The target is a bacterial metallopeptidase family protein.

Target sequence: MTLSKEAFEKLVAEGFERLPQWVREKIKNVALLVEDEPSKEVRKREGLRRNETLLGYYHGIPLSARGEHYGVGPTMPDTITLYQMPIEEAAFDNIGSYELPIFHDAVRSVVAETIWHEFAHHFGMDEGEVRRREQGRRDRVE

Starting binder sequence: MKVKFEKKADGLYEVKGTDDEGNLIATLTVDEKKGRIILYRIDGGSIFFFANEDKTPVEALEMVKMTAEANFKDAELAVAMIEKAMKELS

All structures and binding effects described here are computed, and would need to be confirmed by experiment.

Q: With the starting binder as the parent sequence, what happens when helix 1 takes two substitutions, Glu62 to Leu and Thr67 to Met?

A: Computed binding goes down sharply. In the parent, Glu62 lies against the target's Pro74 and Thr67 against its Ala31, but the variant cannot be placed reliably on the target. Either substitution could be responsible, and neither is kept.

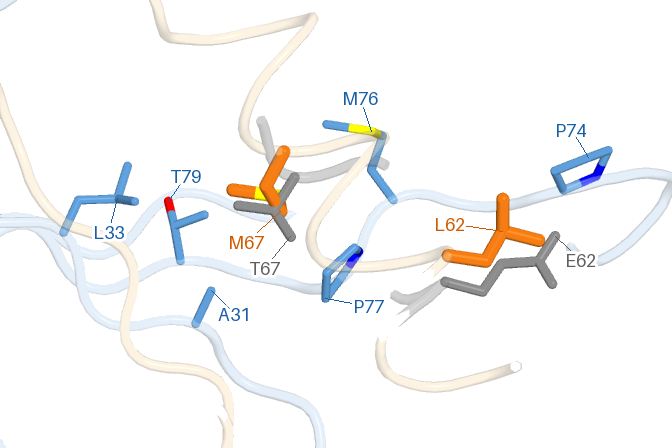
Glu62 to Leu and Thr67 to Met near target Ala31 and Pro74, with old side chains in gray, new ones in orange and target residues in blue. The close-ups each come from a single predicted structure, whose polar contacts are dashed; the discussion ignores those that don't recur across predictions.

Q: What does Thr67 to Arg do on its own in that helix?

A: It is predicted to be very damaging. The small threonine rests on target Ala31, whereas arginine leaves the complex without a dependable model. A long, charged side chain probably fits poorly against this largely nonpolar patch, and Thr67 stays.

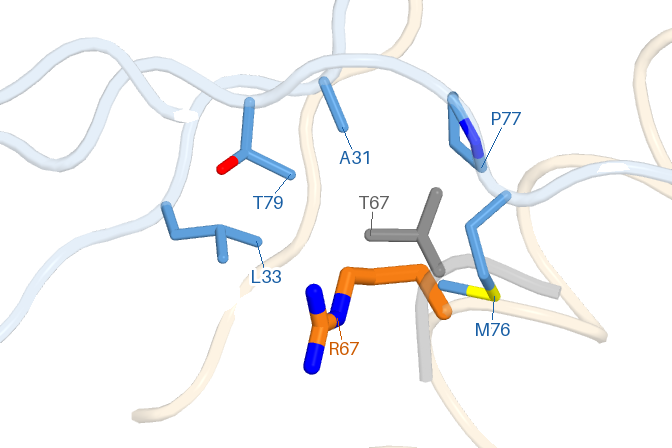
Thr67 to Arg beside target Ala31, Leu33 and Met76.

Q: How does the binder respond to two acidic substitutions in helix 1, Met63 to Glu and Asn71 to Asp?

A: The predicted effect is strongly negative. Met63 normally touches target Asn29 and Pro77, and Asn71 touches target Leu33; the variant has no clear docking arrangement. Burying negative charge against proline or leucine may be costly, though the two effects cannot be separated. Both are dropped.

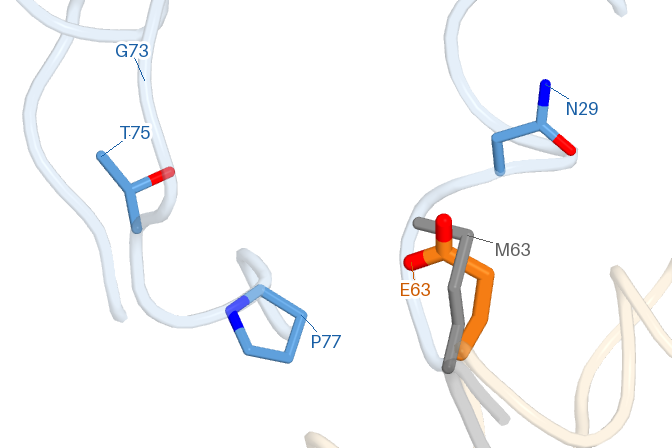
Met63 to Glu near target Asn29 and Pro77.

Q: What about Asn52 to Glu, in the binder loop after strand 5?

A: This is predicted to be tolerated, with no real change in binding. Glutamate keeps the contact with target Lys28 and adds packing and hydrogen bonds to target Asn29. New hydrogen bonds often just replace those made with water, which may be the case here. The parent sequence keeps Asn52.

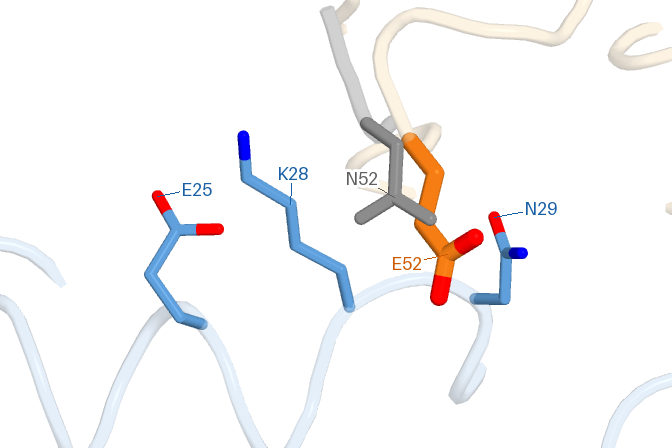
Asn52 to Glu beside target Lys28 and Asn29.

Q: How does Thr67 to Trp, an aromatic substitution in the binder's helix 1, fare?

A: Computed binding goes down, though less steeply than with arginine. No trustworthy placement emerges to show what replaces threonine's contact with target Ala31. Since tryptophan is uncharged, bulk looks like the shared difficulty, and threonine is retained.

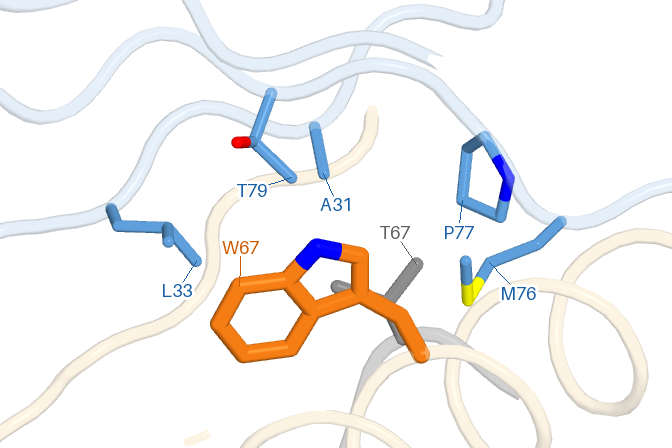
Thr67 to Trp among target Ala31, Met76 and Thr79.

Q: What follows from Phe48 to Pro, in the binder's strand 5?

A: The substitution is predicted to be severely damaging. Phe48 contacts target Glu9, Val12, Leu32 and Val34, and its backbone hydrogen bonds to that of Leu32, pairing a binder strand with a target strand. Proline has no amide hydrogen and distorts strands, so it probably disrupts this pairing. The variant's position on the target is uncertain, and it is set aside.

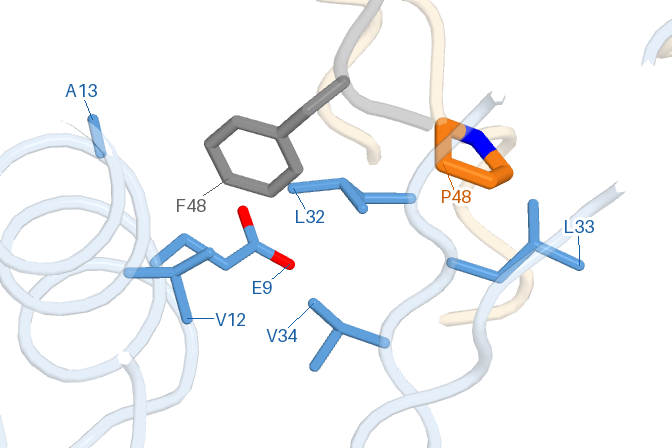
Phe48 to Pro, laid onto the earlier design's pose, near target Val12, Leu32 and Val34.

Q: In the same strand, what is the effect of Ser46 to Gly?

A: Computed binding holds about level. Glycine gives up serine's hydrogen bond to target Glu9 but preserves the backbone pairing with target Val34. Binder Met63 also loses contact with target Asn29. This parent seems able to spare both, but nothing is gained and Ser46 remains.

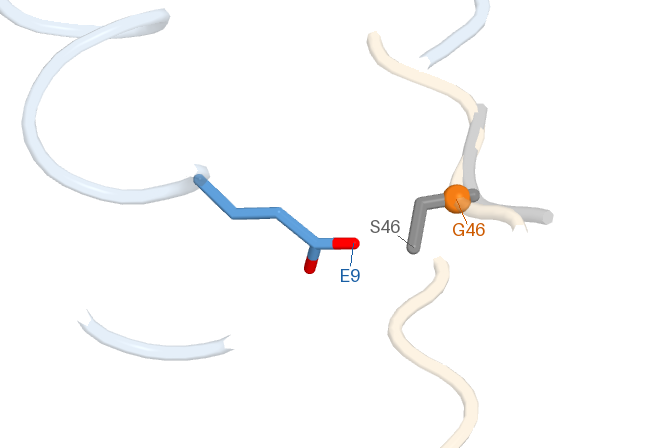
Ser46 to Gly next to target Glu9.

Q: What happens with Tyr40 to His, in the binder's strand 4?

A: It is predicted to be highly advantageous. Tyrosine only leans on target Glu9, while histidine nestles against Lys5, Glu6 and Glu9 of the target helix and hydrogen bonds to both glutamates. The compact polar ring appears to suit this acidic spot, outweighing the contacts lost between binder Phe49 and target Pro77 and between binder Met63 and target Asn29. This variant becomes the parent sequence.

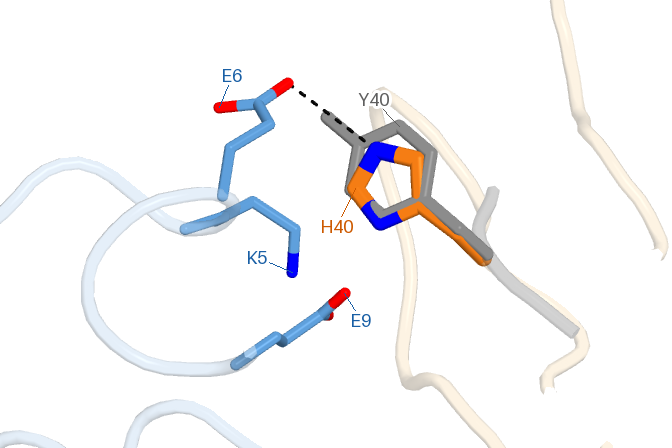
Tyr40 to His facing target Lys5, Glu6 and Glu9.

Q: With His40 in place, what does the binder's Thr67 to Met do alone?

A: The predicted effect is strongly negative. Methionine reaches beyond target Ala31 to Met76, Pro77 and Thr79, while binder Ala70 loses touch with target Met76. As with arginine and tryptophan, the likely problem is size: a long side chain can touch more residues while disturbing the fit of its helix. Thr67 stays.

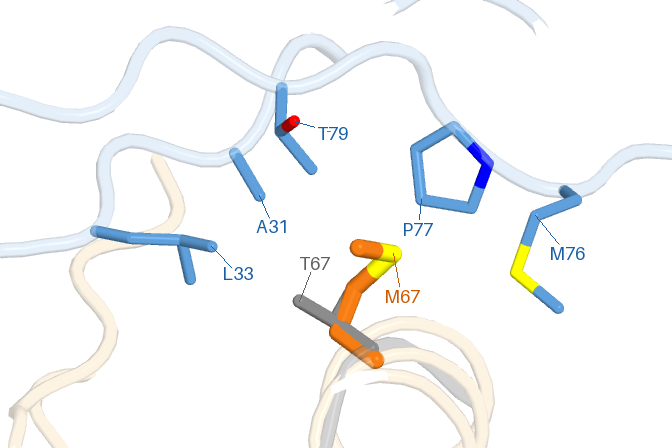
Thr67 to Met near target Ala31, Met76, Pro77 and Thr79.

Q: How do His40 to Phe in strand 4 and Ile47 to Glu in strand 5 act together?

A: Computed binding goes far down, and no reliable complex is modelled. Phenylalanine cannot make histidine's hydrogen bonds to target Glu6 and Glu9, and glutamate puts a charge where isoleucine met target Leu33. Either could account for the loss, and the parent is unchanged.

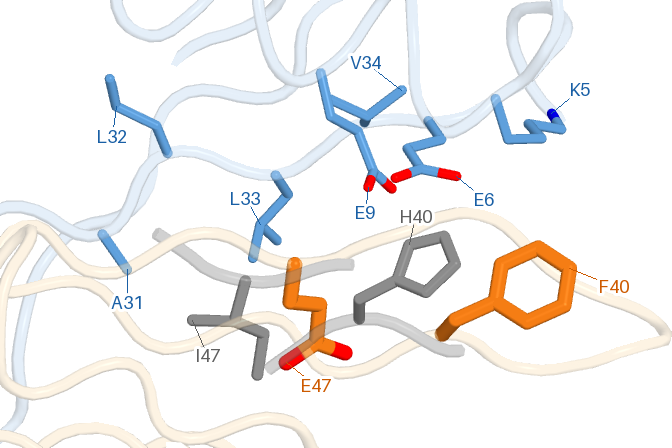
His40 to Phe and Ile47 to Glu near target Glu6, Glu9 and Leu33.

Q: What comes of Asn71 to Trp, in the binder's helix 1?

A: It is predicted to be very damaging. Tryptophan keeps asparagine's contact with target Leu33 and extends to target His59 and Thr79, but binder Met66 parts from target Pro74. The large ring may shift the helix out of its preferred seat. It is not carried forward.

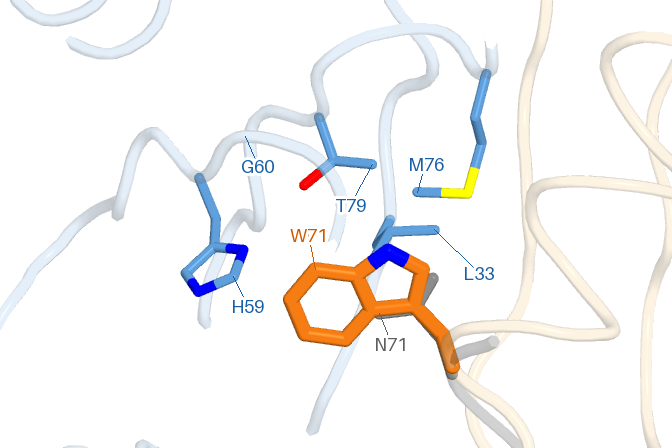
Asn71 to Trp beside target Leu33, His59 and Thr79.

Q: And Ala70 to Tyr, one position earlier in the binder?

A: The predicted effect is neutral. Tyrosine touches target Met76, as alanine does, and also reaches target His59, while binder Phe49 regains target Pro77. There seems to be room for a ring here, but little reward for it, so Ala70 is kept.

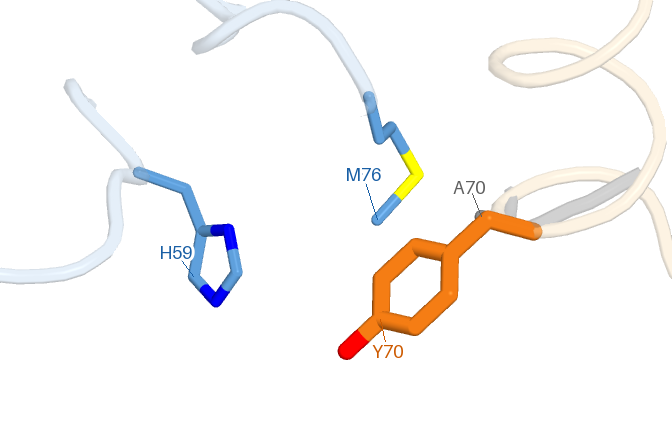
Ala70 to Tyr near target His59 and Met76.

Q: What is the result of Arg41 to Asp in strand 4, combined with Phe49 to Val in strand 5?

A: Computed binding goes down by a wide margin. Arg41 only grazes target Lys5, and aspartate makes no lasting contact. Phe49 covers target Asn29, Val30 and Ala31, whereas valine scarcely reaches Ala31. Binder Asn52, Met66 and Ala70 also lose contacts, although Met63 recovers target Asn29. Losing the aromatic ring is a plausible cause, but no variant isolates it. Both substitutions are discarded.

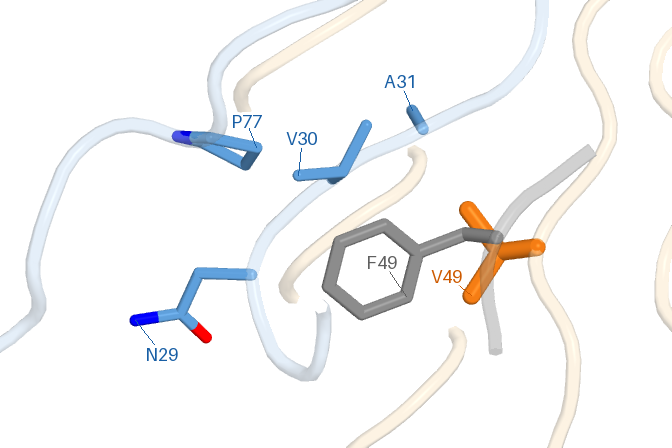
Phe49 to Val over target Asn29, Val30 and Ala31.

Q: How does Gly45 to Thr, in strand 5, affect the binder?

A: The predicted effect is positive. Glycine merely brushes target Val34, while threonine sits against target Leu33 and Glu35 and hydrogen bonds to the latter. Binder His40 loses its packing against target Glu9. Threonine favors strands and offers both a methyl and a hydroxyl group, which may be what helps in this setting. Thr45 joins the parent sequence.

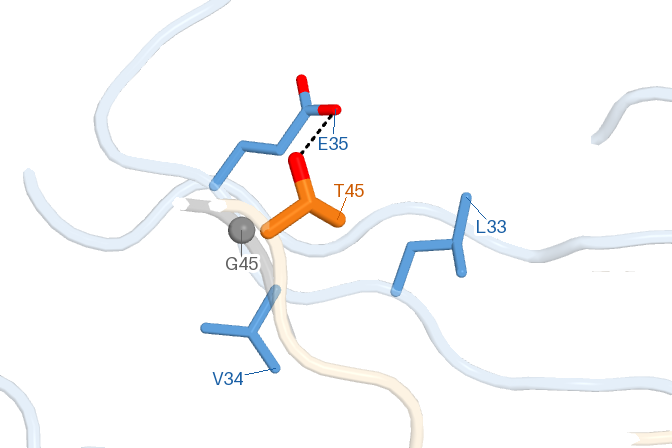
Gly45 to Thr alongside target Leu33, Val34 and Glu35.

Q: What does Ser46 to Gly do in a binder that carries His40 and Thr45?

A: Here it is predicted to be very damaging. As before, the hydrogen bond to target Glu9 disappears and the backbone pairing with target Val34 survives, so the contacts do not explain the different outcome. A substitution tolerated in one parent need not be tolerated in another. Serine stays.

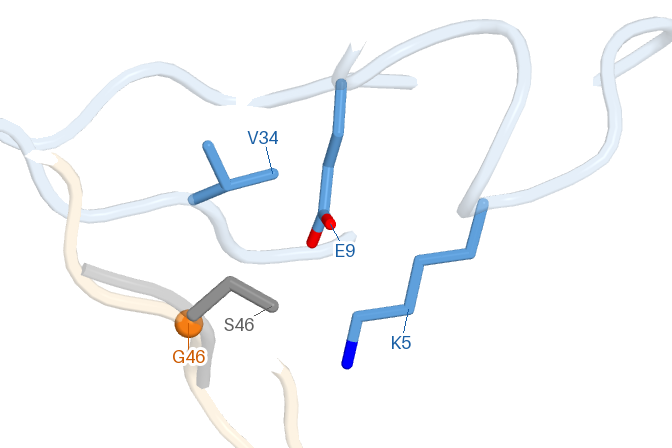
Ser46 to Gly near target Lys5, Glu9 and Val34.

Q: What happens when Phe48 to Val in strand 5 is paired with Asn52 to Lys in the following loop?

A: Computed binding goes up. Valine gives up phenylalanine's contacts with target Glu9 and Val34 but keeps Val12, Ala13 and Leu32, including the backbone pairing. Lysine retains target Lys28 and adds packing and a backbone hydrogen bond with target Asn29. Binder His40 and Ser46 now press against target Glu9, and binder Phe50 trades target Leu32 for Glu17. The strand may be settling more comfortably, but neither substitution can be credited alone. Both enter the parent sequence.

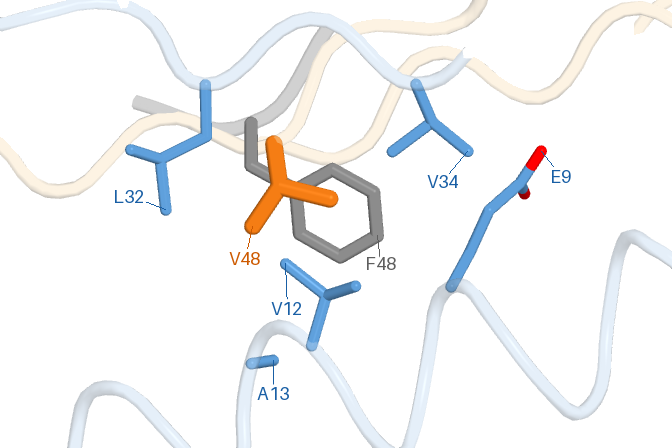
Phe48 to Val facing target Val12, Ala13 and Leu32.

Q: In this parent, what is the effect of Thr45 to Gly, restoring the original strand 5 residue?

A: It is predicted to be tolerated, leaving binding much the same. The contacts with target Leu33 and Glu35 give way to a faint touch on Val34, while binder Ile42 gains a backbone hydrogen bond to target Lys5. That bond may compensate, and threonine's benefit appears to depend on its surroundings. The parent keeps Thr45.

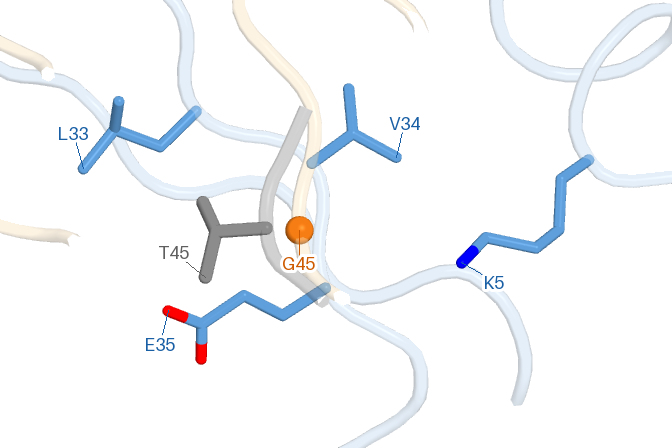
Thr45 to Gly near target Lys5, Leu33 and Glu35.

Q: How does Val48 to Leu, also in the binder's strand 5, compare?

A: Computed binding is essentially unchanged. Leucine still meets target Val12 and Ala13 and keeps the backbone bond to target Leu32, whose packing passes to binder Phe50. Binder Lys34 loses its salt bridge to target Glu17, and binder Ser46 its packing against target Glu9. The position seems to accept several nonpolar side chains if the strands stay paired. Val48 is retained.

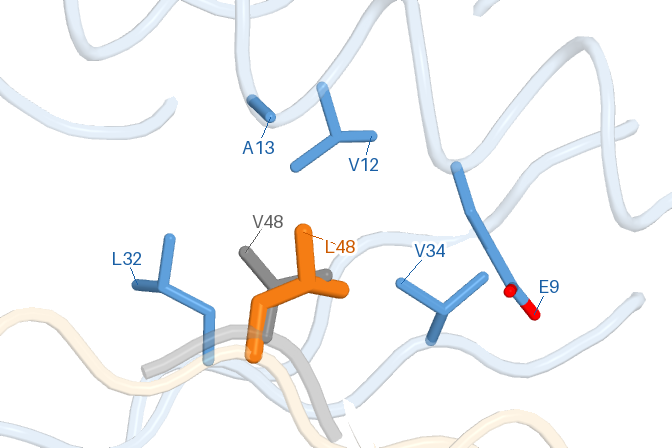
Val48 to Leu beside target Val12, Ala13 and Leu32.

The best design overall carries Tyr40 to His, Gly45 to Thr, Phe48 to Val and Asn52 to Lys. Its predicted binding is far better than that of the starting binder, and its interface is modelled with confidence.

Final binder sequence: MKVKFEKKADGLYEVKGTDDEGNLIATLTVDEKKGRIILHRIDGTSIVFFAKEDKTPVEALEMVKMTAEANFKDAELAVAMIEKAMKELS

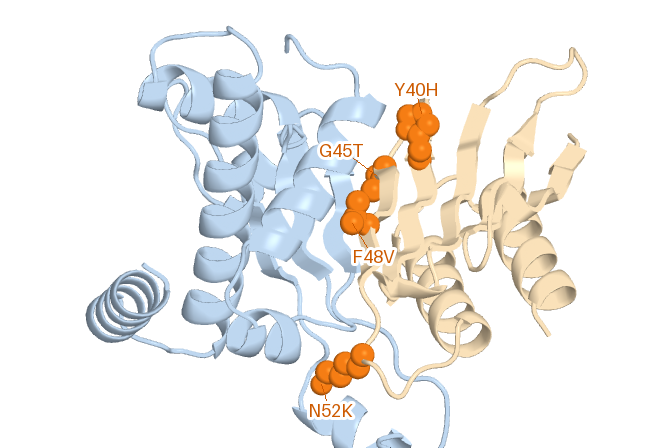
The whole final complex, with the target in pale blue, the binder in pale orange and the side chains that differ from the start as orange spheres.

Against this target, the predictions favor a binder strand that pairs through positions 46 and 48 with the backbone of target Val34 and Leu32. Along that strand they favor serine at 46, a nonpolar residue such as valine or leucine at 48, and, in some settings, threonine at 45. Proline at 48 is best avoided. Binder Ile47 and Phe49 supply nonpolar packing and look worth keeping, although each is changed only alongside another residue.

The clearest predicted gain comes from histidine at binder position 40, where it can hydrogen bond to the acidic face of the target helix. Loop position 52 accepts polar side chains of either charge. In the binder's helix 1, the predictions favor compact residues, threonine at 67 and asparagine at 71, while position 70 accommodates either alanine or tyrosine. They disfavor a pair of acids at 63 and 71, and bulky side chains at 67 or 71, even when these touch more of the target.